# Designing a minibinder for a YdeI/OmpD-associated protein

A tryptophan in a glycine-rich loop marks the binding site on our target, a YdeI/OmpD-associated family protein from Chitinophagaceae. Neighbouring strands and another aromatic loop supply much of the remaining surface.

Target sequence: MKSITDKQYLLEKFPGKGGWTFARIPEIKQNKNNPFGWVTVKGSIDGVPFEKYKLMPMGNGQLFLPVNAVLRKKIAKQAGDYIIVSIYPDDGPLELPDDLLTCLKDEPTAYQNFMQFKESFQKEYLDWIKAAKKESTRIDRIAITVSNASKGLTRFKTKQKD

Starting binder: DEDDFNPFNGFGKKFQRQVKALYRKYLREMRAVAGASPEARQAVRRDARRAFLKFLFDWMDKNPDQ

Predicted structure:
Amino acid sequence: MKSITDKQYLLEKFPGKGGWTFARIPEIKQNKNNPFGWVTVKGSIDGVPFEKYKLMPMGNGQLFLPVNAVLRKKIAKQAGDYIIVSIYPDDGPLELPDDLLTCLKDEPTAYQNFMQFKESFQKEYLDWIKAAKKESTRIDRIAITVSNASKGLTRFKTKQKD
Amino acid sequence: DEDDFNPFNGFGKKFQRQVKALYRKYLREMRAVAGASPEARQAVRRDARRAFLKFLFDWMDKNPDQ
Repeated sequence: MKSITDKQYLLEKFPGKGGWTFARIPEIKQNKNNPFGWVTVKGSIDGVPFEKYKLMPMGNGQLFLPVNAVLRKKIAKQAGDYIIVSIYPDDGPLELPDDLLTCLKDEPTAYQNFMQFKESFQKEYLDWIKAAKKESTRIDRIAITVSNASKGLTRFKTKQKD
Repeated sequence: DEDDFNPFNGFGKKFQRQVKALYRKYLREMRAVAGASPEARQAVRRDARRAFLKFLFDWMDKNPDQ
């Protein structure tokens, strides 16, 4: 629901502009409230998290996500390869849906751990749950969220950084 | 975090300082046209966007594939 995109993108190389490697993100429009047009986002690229990052204008009305050499080495990808990009807006206060809250409260350890997660990690779970098209999928994702939270794990099954 | 690792971004502290300068120039120009027509105010916004785009592409050319 709050996830802007969560899919594969082609890594490309600009023919000019220093030959930078990038992914175009056509689903995200330039921000009219920002005089320069960039959009501040958070998310992950091939599971590598980022926050407060700016998608920049590419001159044709679209925004691009630069992918520098350090990240390309880390994920073993280059221009011509596909990457999985998950992007979320940086929005206001987080609200928990009633069905998730009920399930969390039935497992006191999961509730305590989930409420101690940074809001960005809570939001990753919430957006995942909200993106479910079928109620059965939604319920499965809630169950996984509760199980992972009881173990102190984020959506990507890692311990939260302090 | 003081360790500003950003694996996606060729836009470090030097870039950020120059963007702030462009932004301050934009704010000065918007204040100068605060009582002007909507068209005049929109022209300042468009000019600021164009100047940023030129700066960004010039920066990328000067700092190849990072």

The 66-residue binder presents two helices, with a loop at either end. All structures and outcomes here are predictions, and none was measured in a laboratory. Each mutant is compared with the reference, the best design so far, and its changes are kept only if it ranks better.

## 1. Methionine 60 to proline

Binder Met60, in the second helix, packs against target Phe14, Lys17, Trp20 and Phe64 and makes a backbone hydrogen bond with Trp20. The mutant ranks far worse, and no reliable binding arrangement emerges. Proline probably both distorts the helix and fails to fill this aromatic pocket.

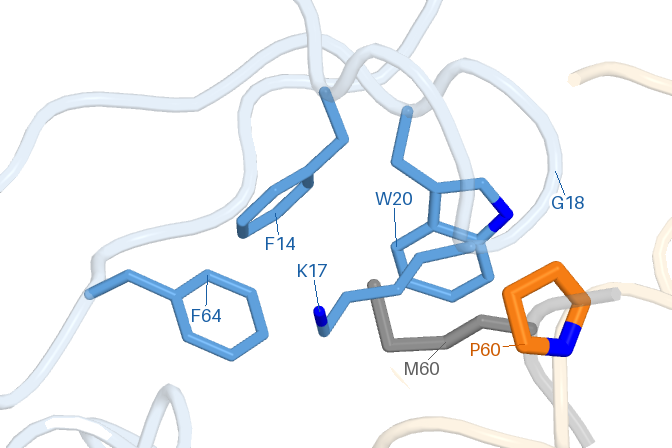
Methionine 60 (gray) to proline (orange), overlaid on the earlier pose, with target Phe14, Lys17, Trp20 and Phe64 in blue. Here and below, any dashes link polar atoms that lie close in one sampled model; the description keeps to bonds found in a majority of the models.

## 2. Asparagine 9 to glutamine

In the binder's first loop, Asn9 rests on target Tyr53 and hydrogen-bonds to it through the backbone. The ranking hardly moves. The longer glutamine still meets Tyr53, reaches target Pro66 and bonds to the Lys54 backbone, apparently an even trade.

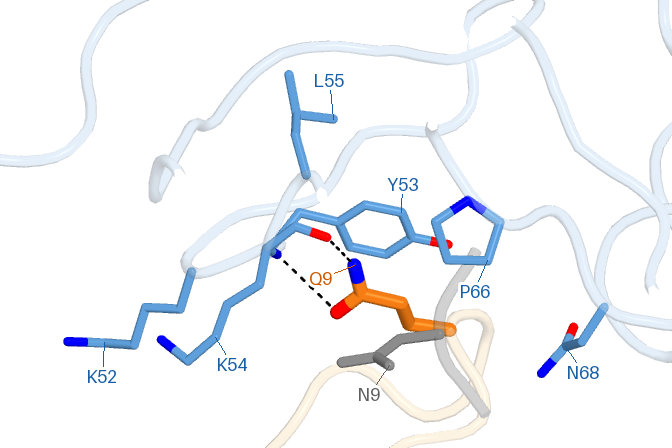
Asparagine 9 to glutamine beside target Tyr53, Lys54 and Pro66.

## 3. Asparagine 9 to lysine

The same neighbour of target Tyr53 now takes a positive charge. This mutant ranks level with the reference. Lysine only grazes target Asn68, and binder residues 6 to 8 lose contacts, suggesting that the loop's starting arrangement contributes little.

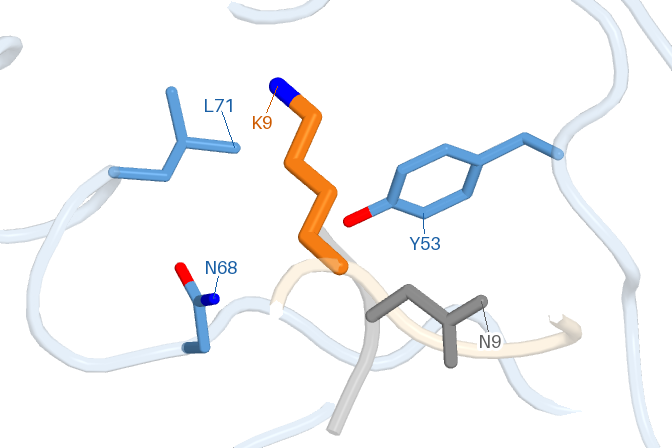
Asparagine 9 to lysine near target Tyr53 and Asn68.

## 4. Leucine 56 to lysine

Binder Leu56 lies in the second helix, against target Pro57. With lysine there, the design ranks far worse. The new side chain touches target Met56 and bonds to the Pro57 backbone, but this probably cannot repay the cost of placing a charge among nonpolar groups.

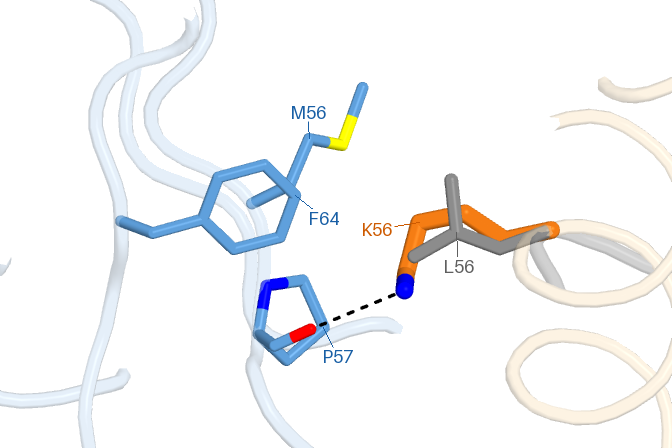
Leucine 56 to lysine with target Met56, Pro57 and Phe64.

## 5. Phenylalanine 11 to threonine, arginine 49 to asparagine

Binder Phe11, in the first loop, covers target Trp20, Met56 and Pro66, while helical Arg49 bonds to the target's Pro35 backbone. Together the changes rank about the same. Asn49 preserves that bond, but Thr11 makes no lasting contact. The binder shifts and its Phe8 moves onto Trp20 and Pro66, possibly replacing the missing ring.

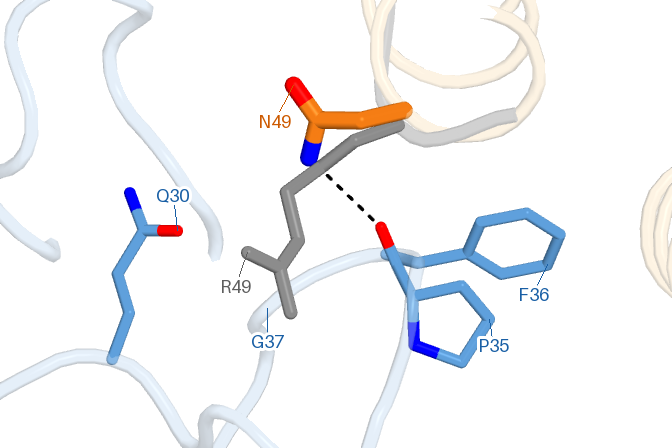
Arginine 49 to asparagine near target Gln30, Pro35 and Phe36.

## 6. Phenylalanine 11 to tyrosine, asparagine 63 to isoleucine

Binder Phe11 gains a hydroxyl on its nonpolar patch, and Asn63, in the tail, changes where it makes a backbone bond with target Trp20. The pair ranks worse. Ile63 keeps the bond, whereas Tyr11 only brushes target Met56 and Pro66. Poorer packing is plausible, though either change could be responsible.

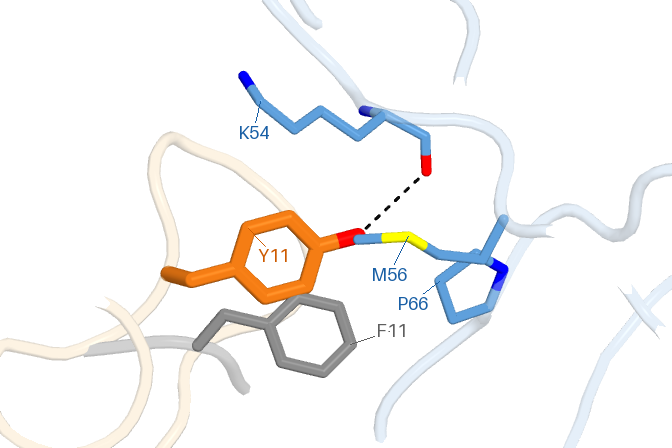
Phenylalanine 11 to tyrosine beside target Met56 and Pro66.

## 7. Phenylalanine 8 to methionine, asparagine 9 to glutamine

Both binder residues make backbone bonds with target Tyr53, and Phe8 also touches target Leu71. This mutant ranks better and becomes the reference, carrying both changes forward.

Met8 makes a backbone bond with target Asn68, and Gln9 bonds to the target's Lys54 backbone. Nearby, binder Phe5 settles on target Trp38 and Lys54, and binder Asn6 bonds to the target's Glu51 backbone. The loop seems to find a better seat. Gln9 alone was neutral, so Met8 matters, but it may need its partner.

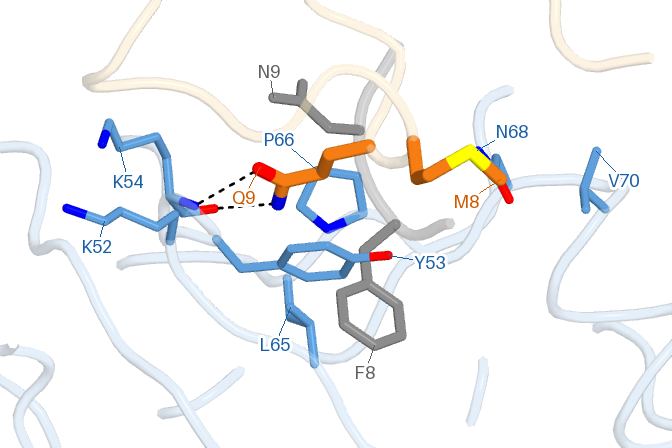
Phenylalanine 8 to methionine and asparagine 9 to glutamine with target Tyr53, Lys54 and Asn68.

## 8. Phenylalanine 52 to leucine

From the second helix, binder Phe52 packs into the target's nonpolar cluster around Phe36, Trp38 and Pro57. Leucine ranks worse. It retains Phe36 and Pro57 but misses Trp38, and the binder's first loop loses contacts too. The broad ring likely fills this space more completely.

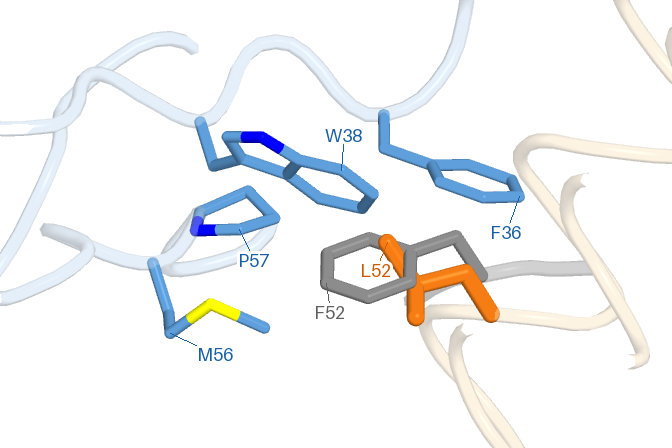
Phenylalanine 52 to leucine among target Phe36, Trp38, Met56 and Pro57.

## 9. Glutamine 9 to lysine, leucine 56 to valine

Binder Gln9 holds target Tyr53 and the Lys54 backbone, and in this reference binder Leu56 rests on target Met56. The combination ranks worse. Lys9 merely skims the strand, the shorter Val56 loses steady contact, and the binder moves. Either loss could explain the result.

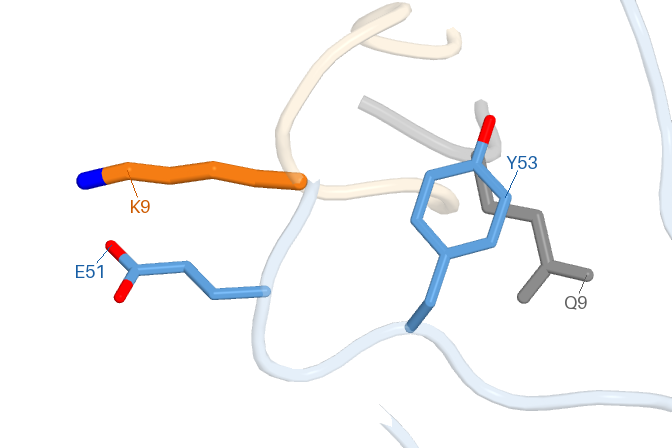
Glutamine 9 to lysine near target Glu51 and Tyr53.

## 10. Aspartate 4 to tyrosine, alanine 48 to valine

Binder Asp4, in the first loop, makes a backbone bond with target Lys54, while helical Ala48 scarcely reaches target Phe36. The mutant ranks worse. Yet Tyr4 keeps the bond and packs on target Trp38 and Glu95, and Val48 meets Phe36. These added contacts leave the decline unexplained.

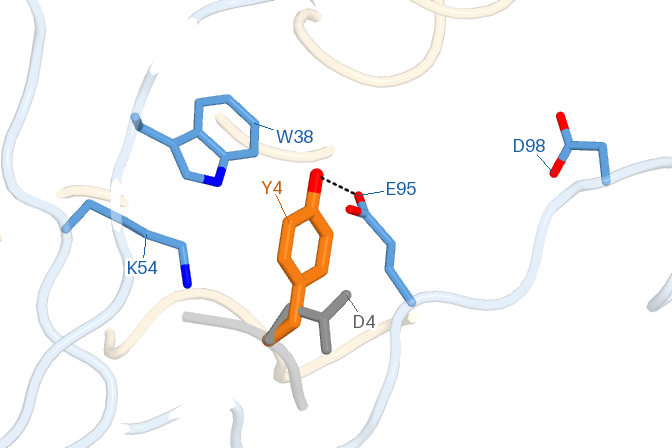
Aspartate 4 to tyrosine with target Trp38, Lys54 and Glu95.

## 11. Glycine 10 to serine

Binder Gly10, also in the first loop, lies just within reach of target Asn68. Serine leaves the ranking essentially unchanged. It touches target Trp20 and Pro66, but binder Phe5 and Asn6 give up contacts, which may cancel the gain.

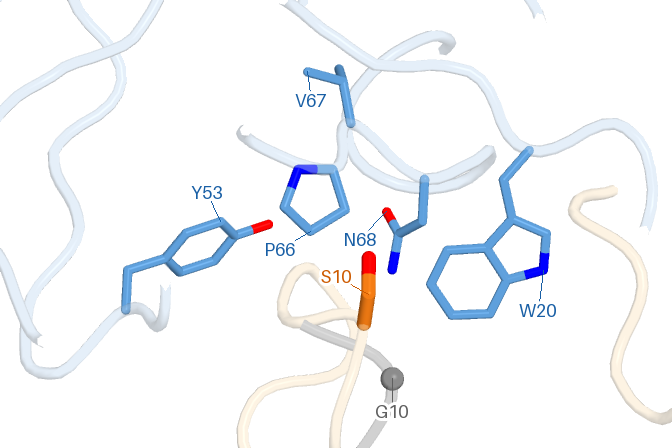
Glycine 10 to serine near target Trp20, Pro66 and Asn68.

## 12. Asparagine 6 to lysine

Binder Asn6 lies along a target strand, bonding to the backbones of Glu51 and Lys52 and packing on Lys52 and Tyr53. Lysine ranks far worse. It makes only a backbone bond with target Asn68, and binder Gln9 lets go of the strand. Asparagine's short amide probably anchors the loop.

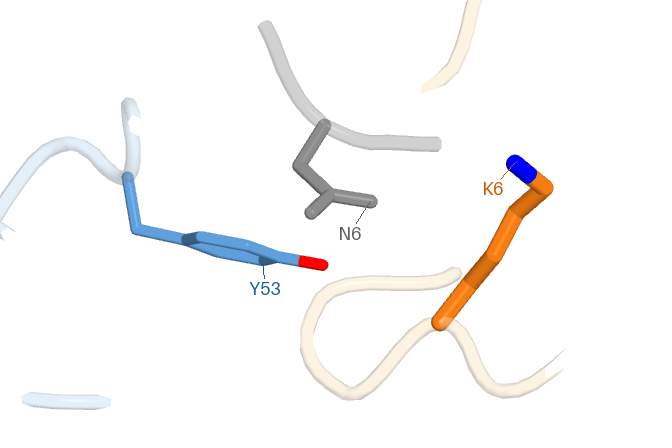
Asparagine 6 to lysine beside target Tyr53.

## 13. Asparagine 6 to histidine

A polar ring now replaces the amide that bonds to the target's Glu51 backbone. The result ranks worse than the reference. Histidine stays against target Tyr53 but loses the strand hydrogen bonds, which suggests that they depend on asparagine's geometry.

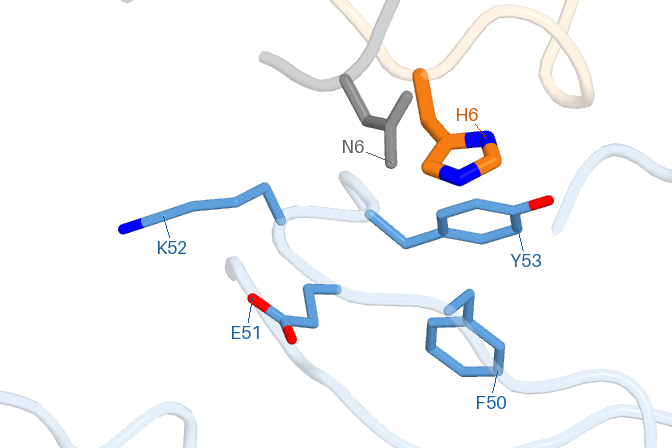
Asparagine 6 to histidine along target Glu51, Lys52 and Tyr53.

## 14. Phenylalanine 11 to lysine, aspartate 65 to proline

Binder Phe11 sits on target Trp20, Met56 and Pro66. In the binder's tail, Asp65 touches Trp20, bonds to the backbones of target Gly18 and Thr21, and forms a salt bridge with target Arg72. This pair ranks far worse. Lys11 finds no stable partner, and Pro65, lacking both charge and a backbone NH, keeps only Trp20. Both changes may contribute.

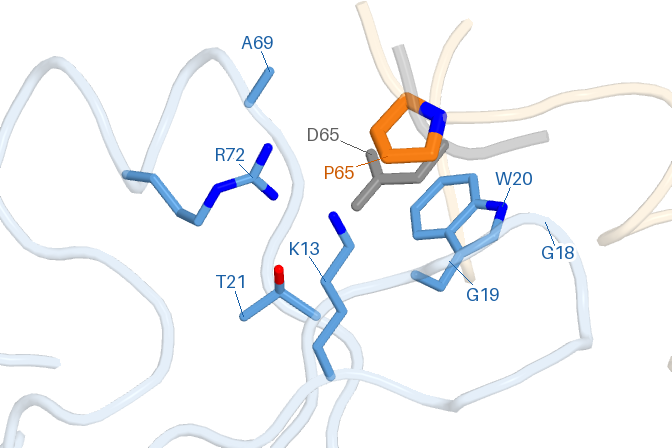
Aspartate 65 to proline with target Gly18, Trp20, Thr21 and Arg72.

## 15. Methionine 30 to arginine

Binder Met30, in the first helix, has no consistent contact with the target. Arginine ranks better, and this mutant becomes the reference. Arg30 has no steady partner either, so direct contacts cannot explain the gain. The effect may be indirect, since binder Arg45 now bonds to the target's Lys32 backbone and binder Gln9 gains a backbone bond with target Asn68.

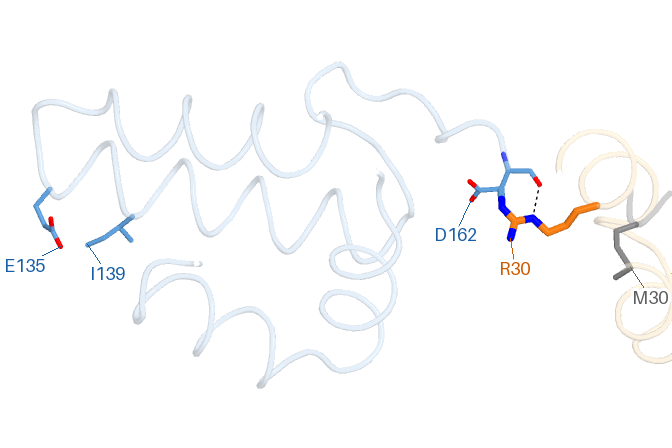
Methionine 30 to arginine with target Glu135, Ile139 and Asp162.

## 16. Glutamine 9 to glutamate, arginine 45 to alanine

Binder Gln9 contacts target Tyr53, Lys54 and Asn68, while Arg45 reaches from the second helix to the target's Lys32 backbone. The double change ranks worse. Glu9 keeps Tyr53 and Lys54 but loses Asn68, Ala45 cannot make arginine's bond, and binder Asn6 slips off target Lys52. The cost cannot be assigned to either change alone.

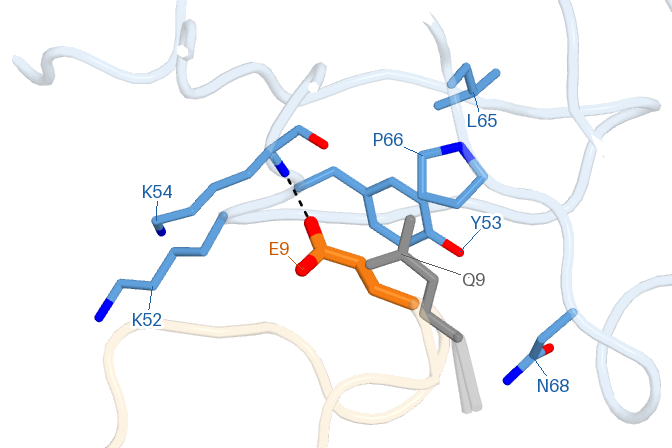
Glutamine 9 to glutamate near target Tyr53, Lys54 and Asn68.

## 17. Leucine 56 to aspartate

Binder Leu56, packed against target Met56, takes a negative charge. The mutant ranks far worse. Asp56 still touches Met56 and hydrogen-bonds to target Trp38, but the binder shifts and its Asp4 and Phe5 lose their previous contacts. As with lysine, burying a charge is the likely penalty.

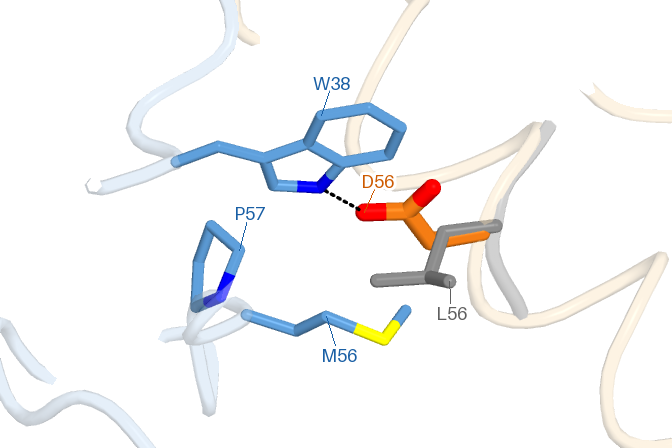
Leucine 56 to aspartate with target Trp38, Met56 and Pro57.

## What this target wants

The best design is mutant 15, which combines Met8, Gln9 and Arg30. It ranks far better than the start, with a confidently predicted interface.

Final binder: DEDDFNPMQGFGKKFQRQVKALYRKYLRERRAVAGASPEARQAVRRDARRAFLKFLFDWMDKNPDQ

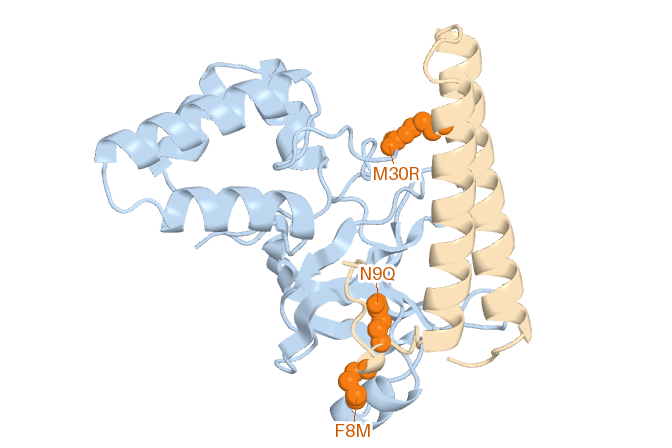
The final complex, with the target pale blue, the binder pale orange and the changed side chains as orange spheres.

The predictions favor a nonpolar core on the binder's second helix: methionine at 60 beside target Trp20, phenylalanine at 52 against target Phe36 and Trp38, and leucine at 56 on target Met56. They disfavor proline at 60, leucine at 52 and either charge at 56.

In the binder's first loop, they favor asparagine at 6 for bonding to the target strand, supported by the Met8 and Gln9 pair. Lysine and histidine at 6 are best avoided. Arginine is preferred to methionine at 30, for uncertain reasons.

Binder Phe11, Arg45 and Asp65 are sensible to retain, although they were changed only in pairs. Throughout, the predictions favor nonpolar packing bordered by hydrogen bonds to the target's backbone, and extra contacts alone do not guarantee a better design.